Editing a nanobody against a Photorhabdus adhesin

The target is an adhesin from Photorhabdus: MDISIESSALTLETDGQLLDNQQGRILSEGATTVTSGQLDNTAGRLQSGGDMTVDTRGHWLANPRNTNPKGGQLLSGGHLTLRTGDINNTGGMIAADGKTTLTSTALNNTQGLDRLNGDTGAWAA

The starting nanobody, numbered sequentially along its chain: QVQLVESGGGLVQAGGSLRLSCAASGSISKYTLAGWYRQAPGKQRELVAAIILRRGEIYADSVKGRFTLSRDNAKNTVYLQMNSLKPEDTAVYYCNVENIDEYWGQGTQVTVSS

Predicted complex (target, then binder):
Amino acid sequence: MDISIESSALTLETDGQLLDNQQGRILSEGATTVTSGQLDNTAGRLQSGGDMTVDTRGHWLANPRNTNPKGGQLLSGGHLTLRTGDINNTGGMIAADGKTTLTSTALNNTQGLDRLNGDTGAWAA
Amino acid sequence: QVQLVESGGGLVQAGGSLRLSCAASGSISKYTLAGWYRQAPGKQRELVAAIILRRGEIYADSVKGRFTLSRDNAKNTVYLQMNSLKPEDTAVYYCNVENIDEYWGQGTQVTVSS
Repeated sequence: MDISIESSALTLETDGQLLDNQQGRILSEGATTVTSGQLDNTAGRLQSGGDMTVDTRGHWLANPRNTNPKGGQLLSGGHLTLRTGDINNTGGMIAADGKTTLTSTALNNTQGLDRLNGDTGAWAA
Repeated sequence: QVQLVESGGGLVQAGGSLRLSCAASGSISKYTLAGWYRQAPGKQRELVAAIILRRGEIYADSVKGRFTLSRDNAKNTVYLQMNSLKPEDTAVYYCNVENIDEYWGQGTQVTVSS
């Protein structure tokens, strides 16, 4: 899915289905709320100018890097709330200008070729 | 369309310092990410340091405490101060700026000899 929105809040609801944003762009200048099944943001951009809430209803969130050097980007200009199953953030970037709250079953922020991680210091900034 | 010009690379001995500059041309009034990536021969390009959103800074673990990112918004320029350089820092360093679209510089070589 490739949605680019410049000026308004965004609400995405997939009725428990996969939200596939591989190499895509879901951009909002305001708040963003996502309720989905699995969320695949591999090499994608999911960004909000305001608060972001992502609820995958217990399903996985993938935000890893592939051969694209930037990996997945999940960026909130306000607070970030993730309610998910397992999170794969290998090589990915998850960040917020405000507070980040993670409620998930596991977070794989693995090293290796991964130079970007969910460093709590970067999230607090 | 934005063009990025990197400068400040070169050859330096281990323990030395370099400052990289990336000047943006064209009209870029806002960006969600601005920073530096590097690529050593045979390796994937990796993040070194970036300013994300309005105020967040990220550094790769391998450079924390040694490299400092800064910017001059009036000049549309991003800087990377690299101190205590190690041979492992040898790479081509690329400037990257992102708003709706993604822009990369051509790269500047940094070589750290022992």

All structures here are modelled, and all effects on binding are computed from those models rather than measured.

Q: Binder L33, in CDR1, rests against target M93. What does shortening it with L33V do?

A: The predicted stability of the complex is essentially unchanged, and the starting nanobody remains the parent, the design that receives the next edits. V33 leaves target M93 and only grazes K70, Q73 and L75, so the leucine's contact appears dispensable.

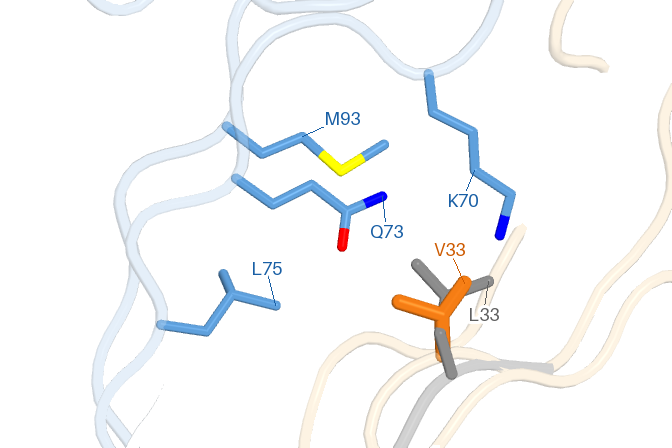
L33V is shown with target K70, Q73, L75 and M93, with the old side chain gray, the new one orange and the target's residues blue. These views use one predicted model apiece and draw its polar contacts as dashes; a bond that most other predictions lack is treated as absent in the text.

Q: In CDR3, binder N96 hydrogen-bonds to target K70. What happens with N96G?

A: The edit is predicted to destabilize the complex and is dropped. G96 makes no lasting contact. Binder E102 gains a salt bridge to target K70, but binder W104 loses its packing on that lysine, and hydrogen bonds to target R65 and R45 disappear. The asparagine may help position K70 for the surrounding binder residues.

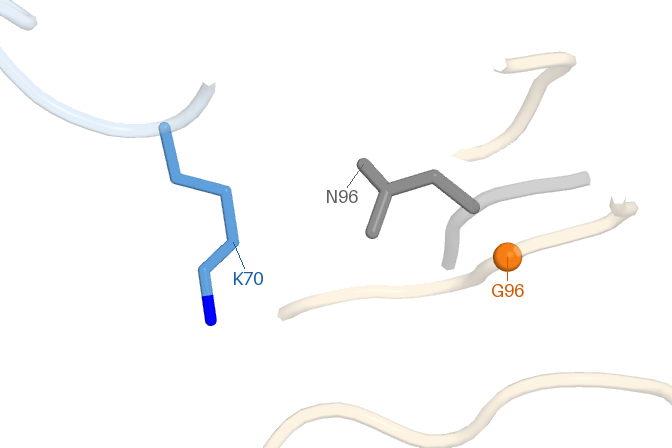
N96G is shown beside target K70.

Q: Binder N99 makes a backbone hydrogen bond to target R45, and binder D101 forms a salt bridge with target R25. How does N99L/D101S fare?

A: This design is predicted to destabilize the complex, so the parent stays. L99 keeps the backbone bond, while S101 has no steady partner and binder E102 stops packing against target K70. The missing charge pair is the likeliest cause, although neither edit is tested alone.

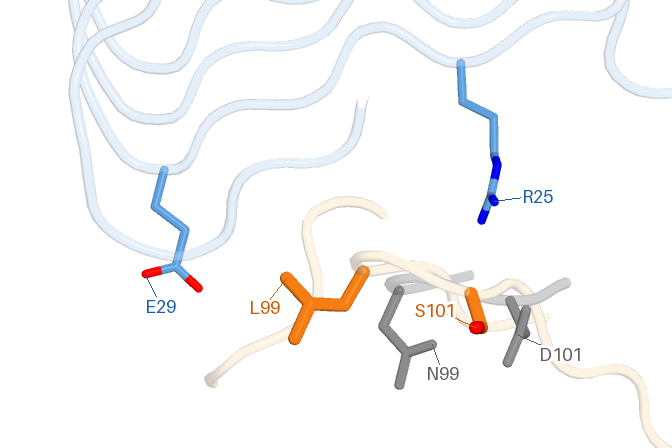
N99L/D101S is shown with target R25 and E29.

Q: Binder L53, in CDR2, lies across target L75, S76, A96 and D97. Binder I100 touches target E6 and L27 and makes backbone hydrogen bonds to R25 and R45. What follows from L53G/I100V?

A: Predicted stability stays about level, and the parent is retained. Both new residues only skim the target, and the nanobody shifts. Its CDR1 contacts with target Q47 and M93 are lost, while its framework residues Q44 and L47 settle against target T67 and M93, respectively. The new pose may compensate for the lost packing.

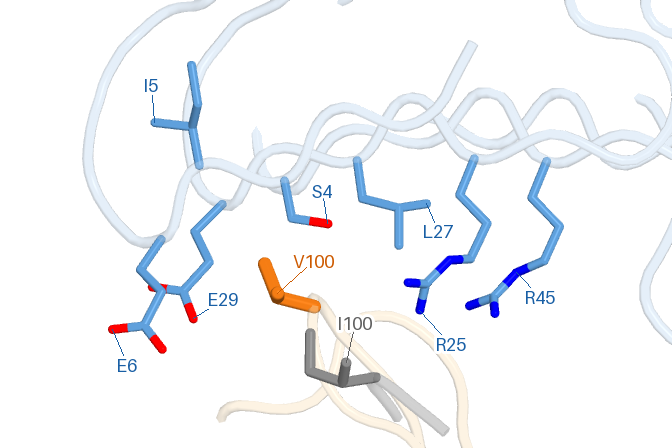
I100V is shown with target E6, R25, L27 and R45.

Q: Binder R55 hydrogen-bonds to the backbone of target D97, a residue that binder G56 only brushes. What is the effect of R55N/G56N?

A: The pair is predicted to stabilize the complex, and this design becomes the parent. N55 makes only faint contacts, but N56 hydrogen-bonds to target D97 and the backbone of A96, and leans on R115. The gain plausibly comes from an amide, able to both donate and accept hydrogen bonds, where there was no side chain.

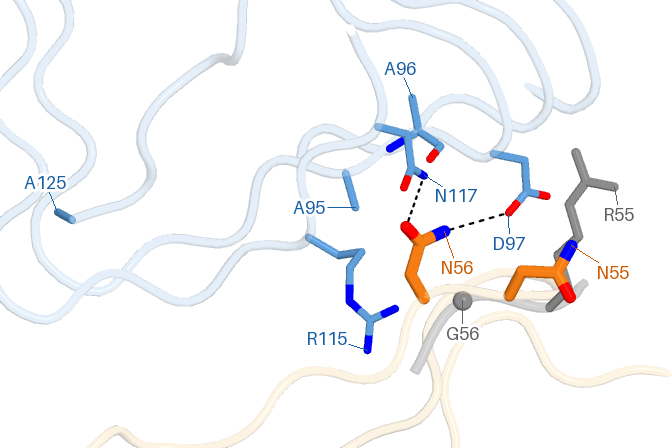
R55N/G56N is shown with target A96, D97 and R115.

Q: Binder N55 now lightly touches target D97 and R115, and binder N99 still bonds through its backbone to target R45. What does N55Q/N99S change?

A: Little changes in predicted stability, and the edits are not kept. Q55 reaches the backbone of target D97 with a hydrogen bond that brings no evident benefit. S99 preserves the bond to target R45, as one would expect of a contact made by the main chain.

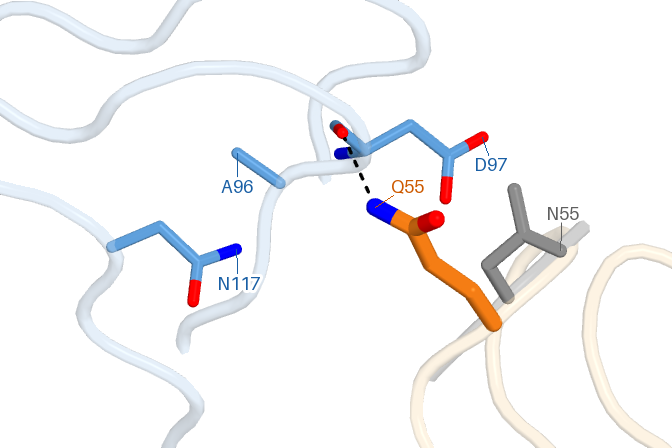
N55Q is shown with target A96, D97 and N117.

Q: Binder E98 forms salt bridges with target R45 and K70 and a hydrogen bond with Q73, while binder E102 now only grazes K70. How does E98M/E102D compare with the parent?

A: It is predicted to stabilize the complex, and both edits carry forward. M98 gives up the polar bonds and packs against target R45 and Q73, while D102 forms a salt bridge with target K70. Methionine may suit the nonpolar stems of those long side chains, with aspartate taking over the lysine's charge. The two contributions cannot be separated here.

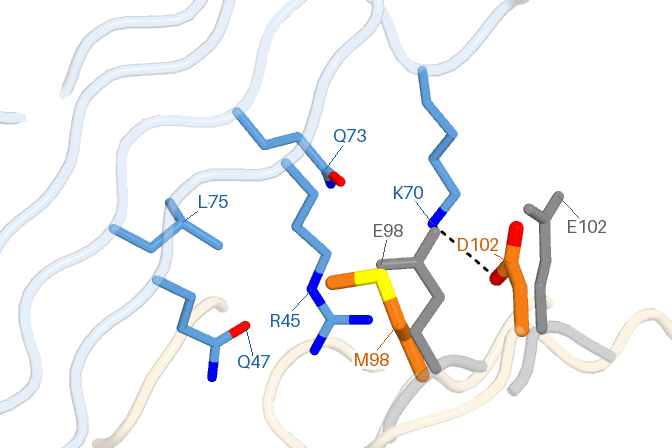
E98M/E102D is shown with target R45, K70 and Q73.

Q: Binder L33 contacts target M93, and binder L53 covers target L75, S76, A95, A96 and D97. What comes of L33T/L53I?

A: The design is predicted to destabilize the complex strongly and is discarded. T33 scarcely reaches target Q47, and I53 no longer covers A95 or A96. The pose moves, breaking hydrogen bonds to target Q47, N66 and D97. Isoleucine branches closer to the backbone than leucine and may fit this patch poorly, though the polar threonine could also contribute.

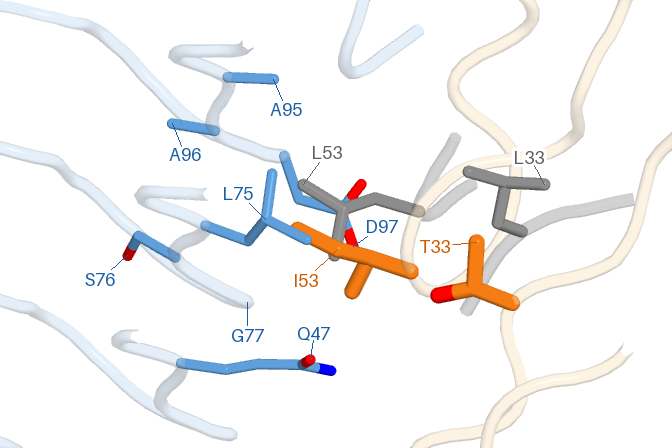
L33T/L53I is shown with target Q47, L75, S76, A95, A96 and D97.

Q: With binder L53 on that same patch and binder D102 paired with target K70, what does L53Y/D102E do?

A: A large destabilization is predicted, and the parent stands. Y53 hydrogen-bonds to the backbone of target S48 and touches G77, but leaves A95 and A96. Binder R54 and N56 both lose hydrogen bonds to target D97. Because E102 keeps the salt bridge, suspicion falls mainly on the bulky ring disturbing CDR2.

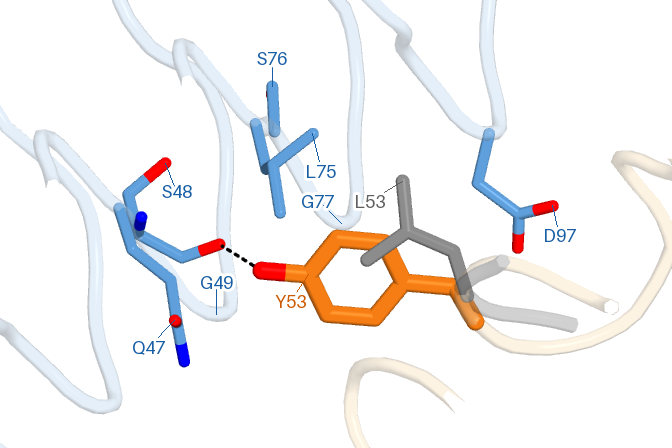
L53Y is shown with target S48, L75, S76, G77 and D97.

Q: Binder T32 hydrogen-bonds to target Q47, near where binder L53 meets target L75 and D97. What is the result of T32I/L53D?

A: These edits are predicted to destabilize the complex severely and are not kept. The nanobody cannot be placed reliably, so there are no contacts to explain the result. On chemical grounds, an aspartate may be unwelcome between hydrophobic L75 and acidic D97 of the target, and isoleucine cannot replace threonine's side-chain hydrogen bond.

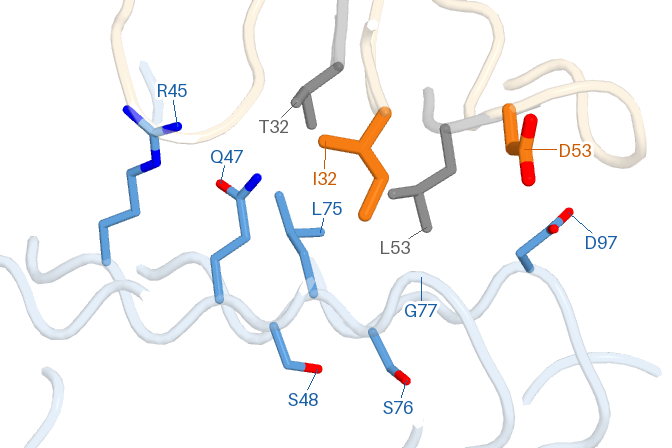
T32I/L53D is shown with target Q47, L75, S76 and D97.

Q: Binder N55 is in slight contact with target D97. Binder I100 packs against target E6, with backbone hydrogen bonds to R25 and R45. How does N55G/I100F turn out?

A: It is predicted to destabilize the complex, leaving the parent in place. G55 has no persistent contact, and F100 lies on target L27, keeping the bond to R25 but not to R45. Contacts with target N66, L75 and R115 also go. The ring may displace the CDR3 backbone, or the glycine may loosen CDR2.

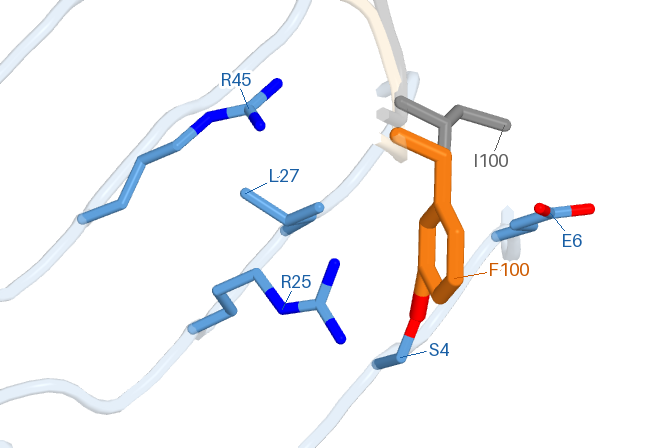
I100F is shown with target E6, R25, L27 and R45.

Q: Binder I52 sits against target L75 and M93. What happens when I52L swaps it for its isomer?

A: This single edit is predicted to destabilize the complex greatly and is rejected. L52 touches target D97 instead of the two hydrophobic residues, and binder L53 comes away from target L75, S76 and A95. New hydrogen bonds to D97 do not make up for it. A side chain branched at the beta carbon may be needed to seat this loop.

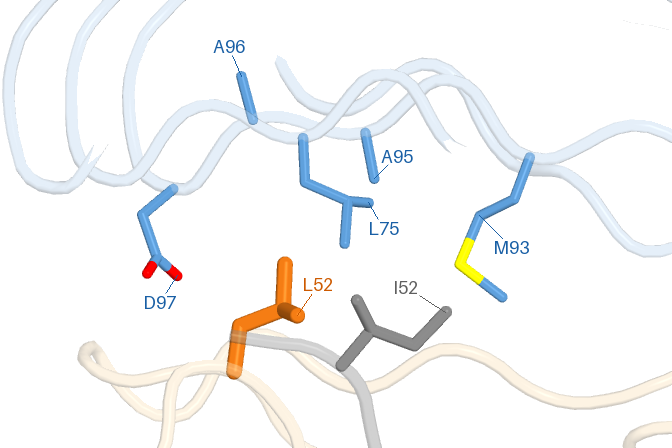
I52L is shown with target L75, M93, A95 and D97.

Q: Binder I58, also in CDR2, rests on target L113 and R115. What does the same swap, I58L, do here?

A: The complex is predicted to be about as stable as before, so the parent is unchanged. L58 retains both contacts and adds target D114. This site seems less sensitive to branching than position 52.

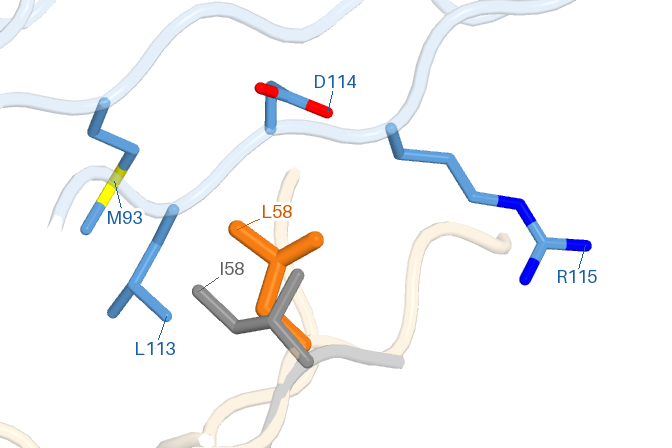
I58L is shown with target L113, D114 and R115.

Q: Binder T32 has its hydrogen bond to target Q47. What is the effect of T32Y?

A: Tyrosine is predicted to destabilize the complex, and threonine stays. Y32 packs against target Q47 without the hydrogen bond, and binder Q44 loses its bond to the backbone of target N66. The ring may be too large to fit without nudging the nanobody.

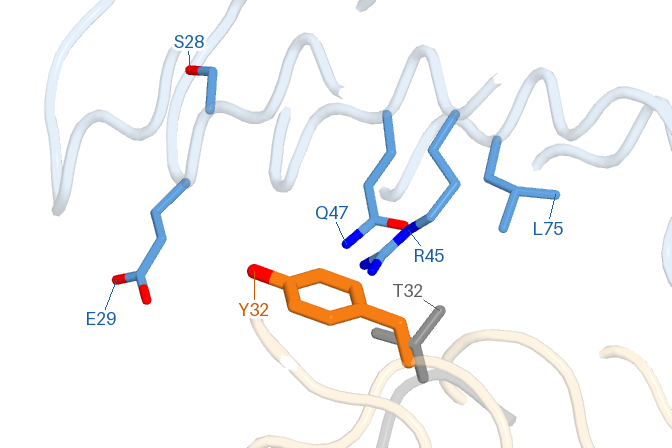
T32Y is shown with target R45, Q47 and L75.

Q: Binder I52 contacts target L75 and M93. How does I52V, which removes one carbon, fare?

A: Valine is predicted to stabilize the complex, making this design the new parent. V52 touches the same two target residues, so its contacts alone do not explain the gain. Taken with I52L, the result suggests that beta branching matters and that slightly less bulk lets the loop settle more comfortably.

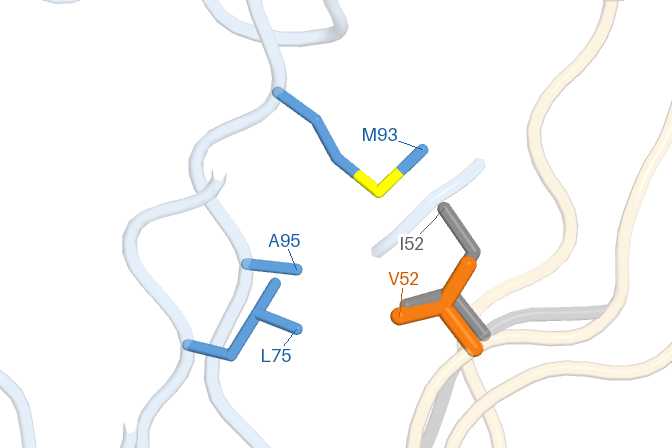
I52V is shown with target L75, M93 and A95.

Q: In this parent, binder T32 both packs against and hydrogen-bonds to target Q47. Binder R54 meets target D97 through packing, a backbone hydrogen bond and a salt bridge. What does T32V/R54K do?

A: The design is predicted to be neutral for stability and is not adopted. V32 keeps only the packing. K54 loses the salt bridge but retains the other contacts, and binder N55 adds a backbone bond to target D97. Since valine resembles threonine in shape, size may matter more than the hydroxyl at position 32.

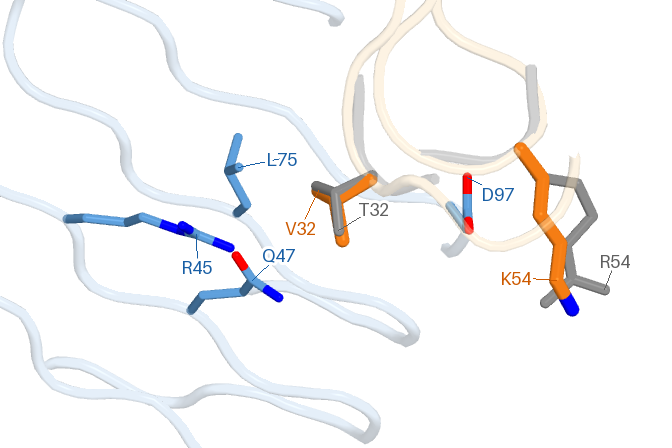
T32V/R54K is shown with target Q47 and D97.

Q: What does R54K do alone, replacing the binder arginine paired with target D97?

A: Again there is no appreciable change in predicted stability, and the parent remains. The salt bridge goes, the packing and backbone bond persist, and binder N55 gains its backbone bond to target D97. The bridge therefore looks replaceable, and T32V was probably close to neutral too.

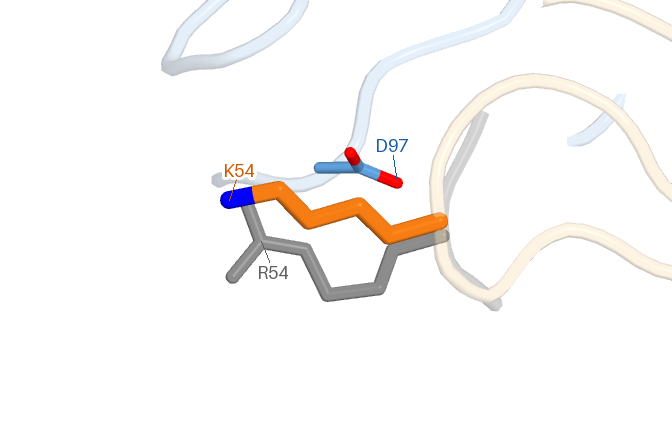
R54K is shown beside target D97.

Q: Binder N56 hydrogen-bonds to target D97 and the A96 backbone, and binder N96 to target K70. What follows from N56D/N96Y?

A: Together they are predicted to destabilize the complex, and neither is kept. D56 trades its former bonds for contact with target N117 and puts a negative charge near D97. Y96 lies against target K70 without a hydrogen bond. Charge repulsion and the lost asparagine bonds could each contribute.

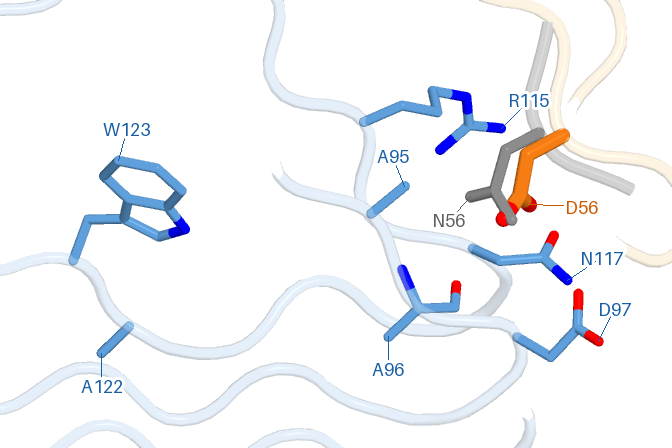
N56D is shown with target A96, D97 and N117.

Q: Binder V52 packs against target L75 and M93, whereas binder Y59 has no consistent target contact. How does V52Y/Y59F compare?

A: It is predicted to destabilize the complex sharply, so the parent holds. Y52 leaves target M93 and spreads over L75, S76, A95 and A96, hydrogen-bonding to the S76 backbone. Binder L53 moves off target L75 and S76 toward G77, while F59 just brushes target L113. The likeliest explanation is that the tyrosine takes the space its neighboring leucine occupied.

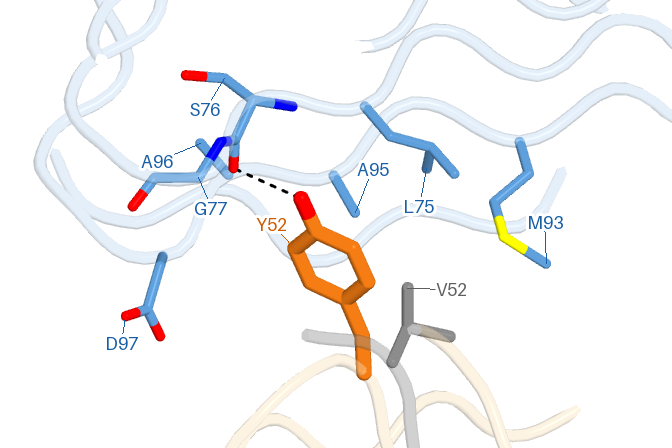
V52Y is shown with target L75, S76, G77, M93, A95 and A96.

The best design overall carries I52V/R55N/G56N/E98M/E102D, a set predicted to stabilize the complex greatly relative to the start, with a confidently modelled interface: QVQLVESGGGLVQAGGSLRLSCAASGSISKYTLAGWYRQAPGKQRELVAAIVLRNNEIYADSVKGRFTLSRDNAKNTVYLQMNSLKPEDTAVYYCNVMNIDDYWGQGTQVTVSS

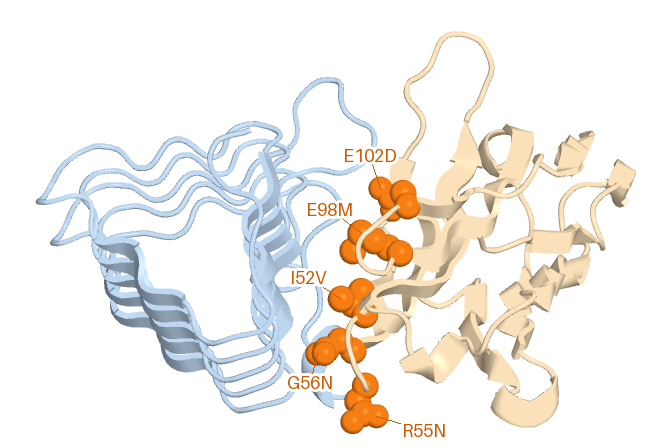
The whole final complex is shown with the target pale blue, the binder pale orange and the side chains that differ from the start as orange spheres.

Against this target, the predictions favor a closely fitted CDR2. Binder position 52 does best with a small, beta-branched valine on target L75 and M93, next to a leucine at 53 covering target L75, S76, A95 and A96. Designs with isoleucine, tyrosine or aspartate at 53 fare far worse, and one with glycine holds level in a shifted pose, though each carries a second edit. A neutral amide at 56 appears to suit target A96 and D97.

In CDR3, the predictions favor asparagine at 96 for target K70, methionine at 98 against target R45 and Q73 together with aspartate at 102 for K70, and aspartate at 101 for target R25. Binder positions 99 and 100 supply backbone hydrogen bonds to the target's arginines, while 32, 33, 54 and 58 accept some conservative swaps. The choices to avoid, as predicted, are leucine at 52, tyrosine at 32 and glycine at 96 and, less certainly because they come from paired edits, aromatic rings at 52, 53 or 100 and negative charge beside target D97.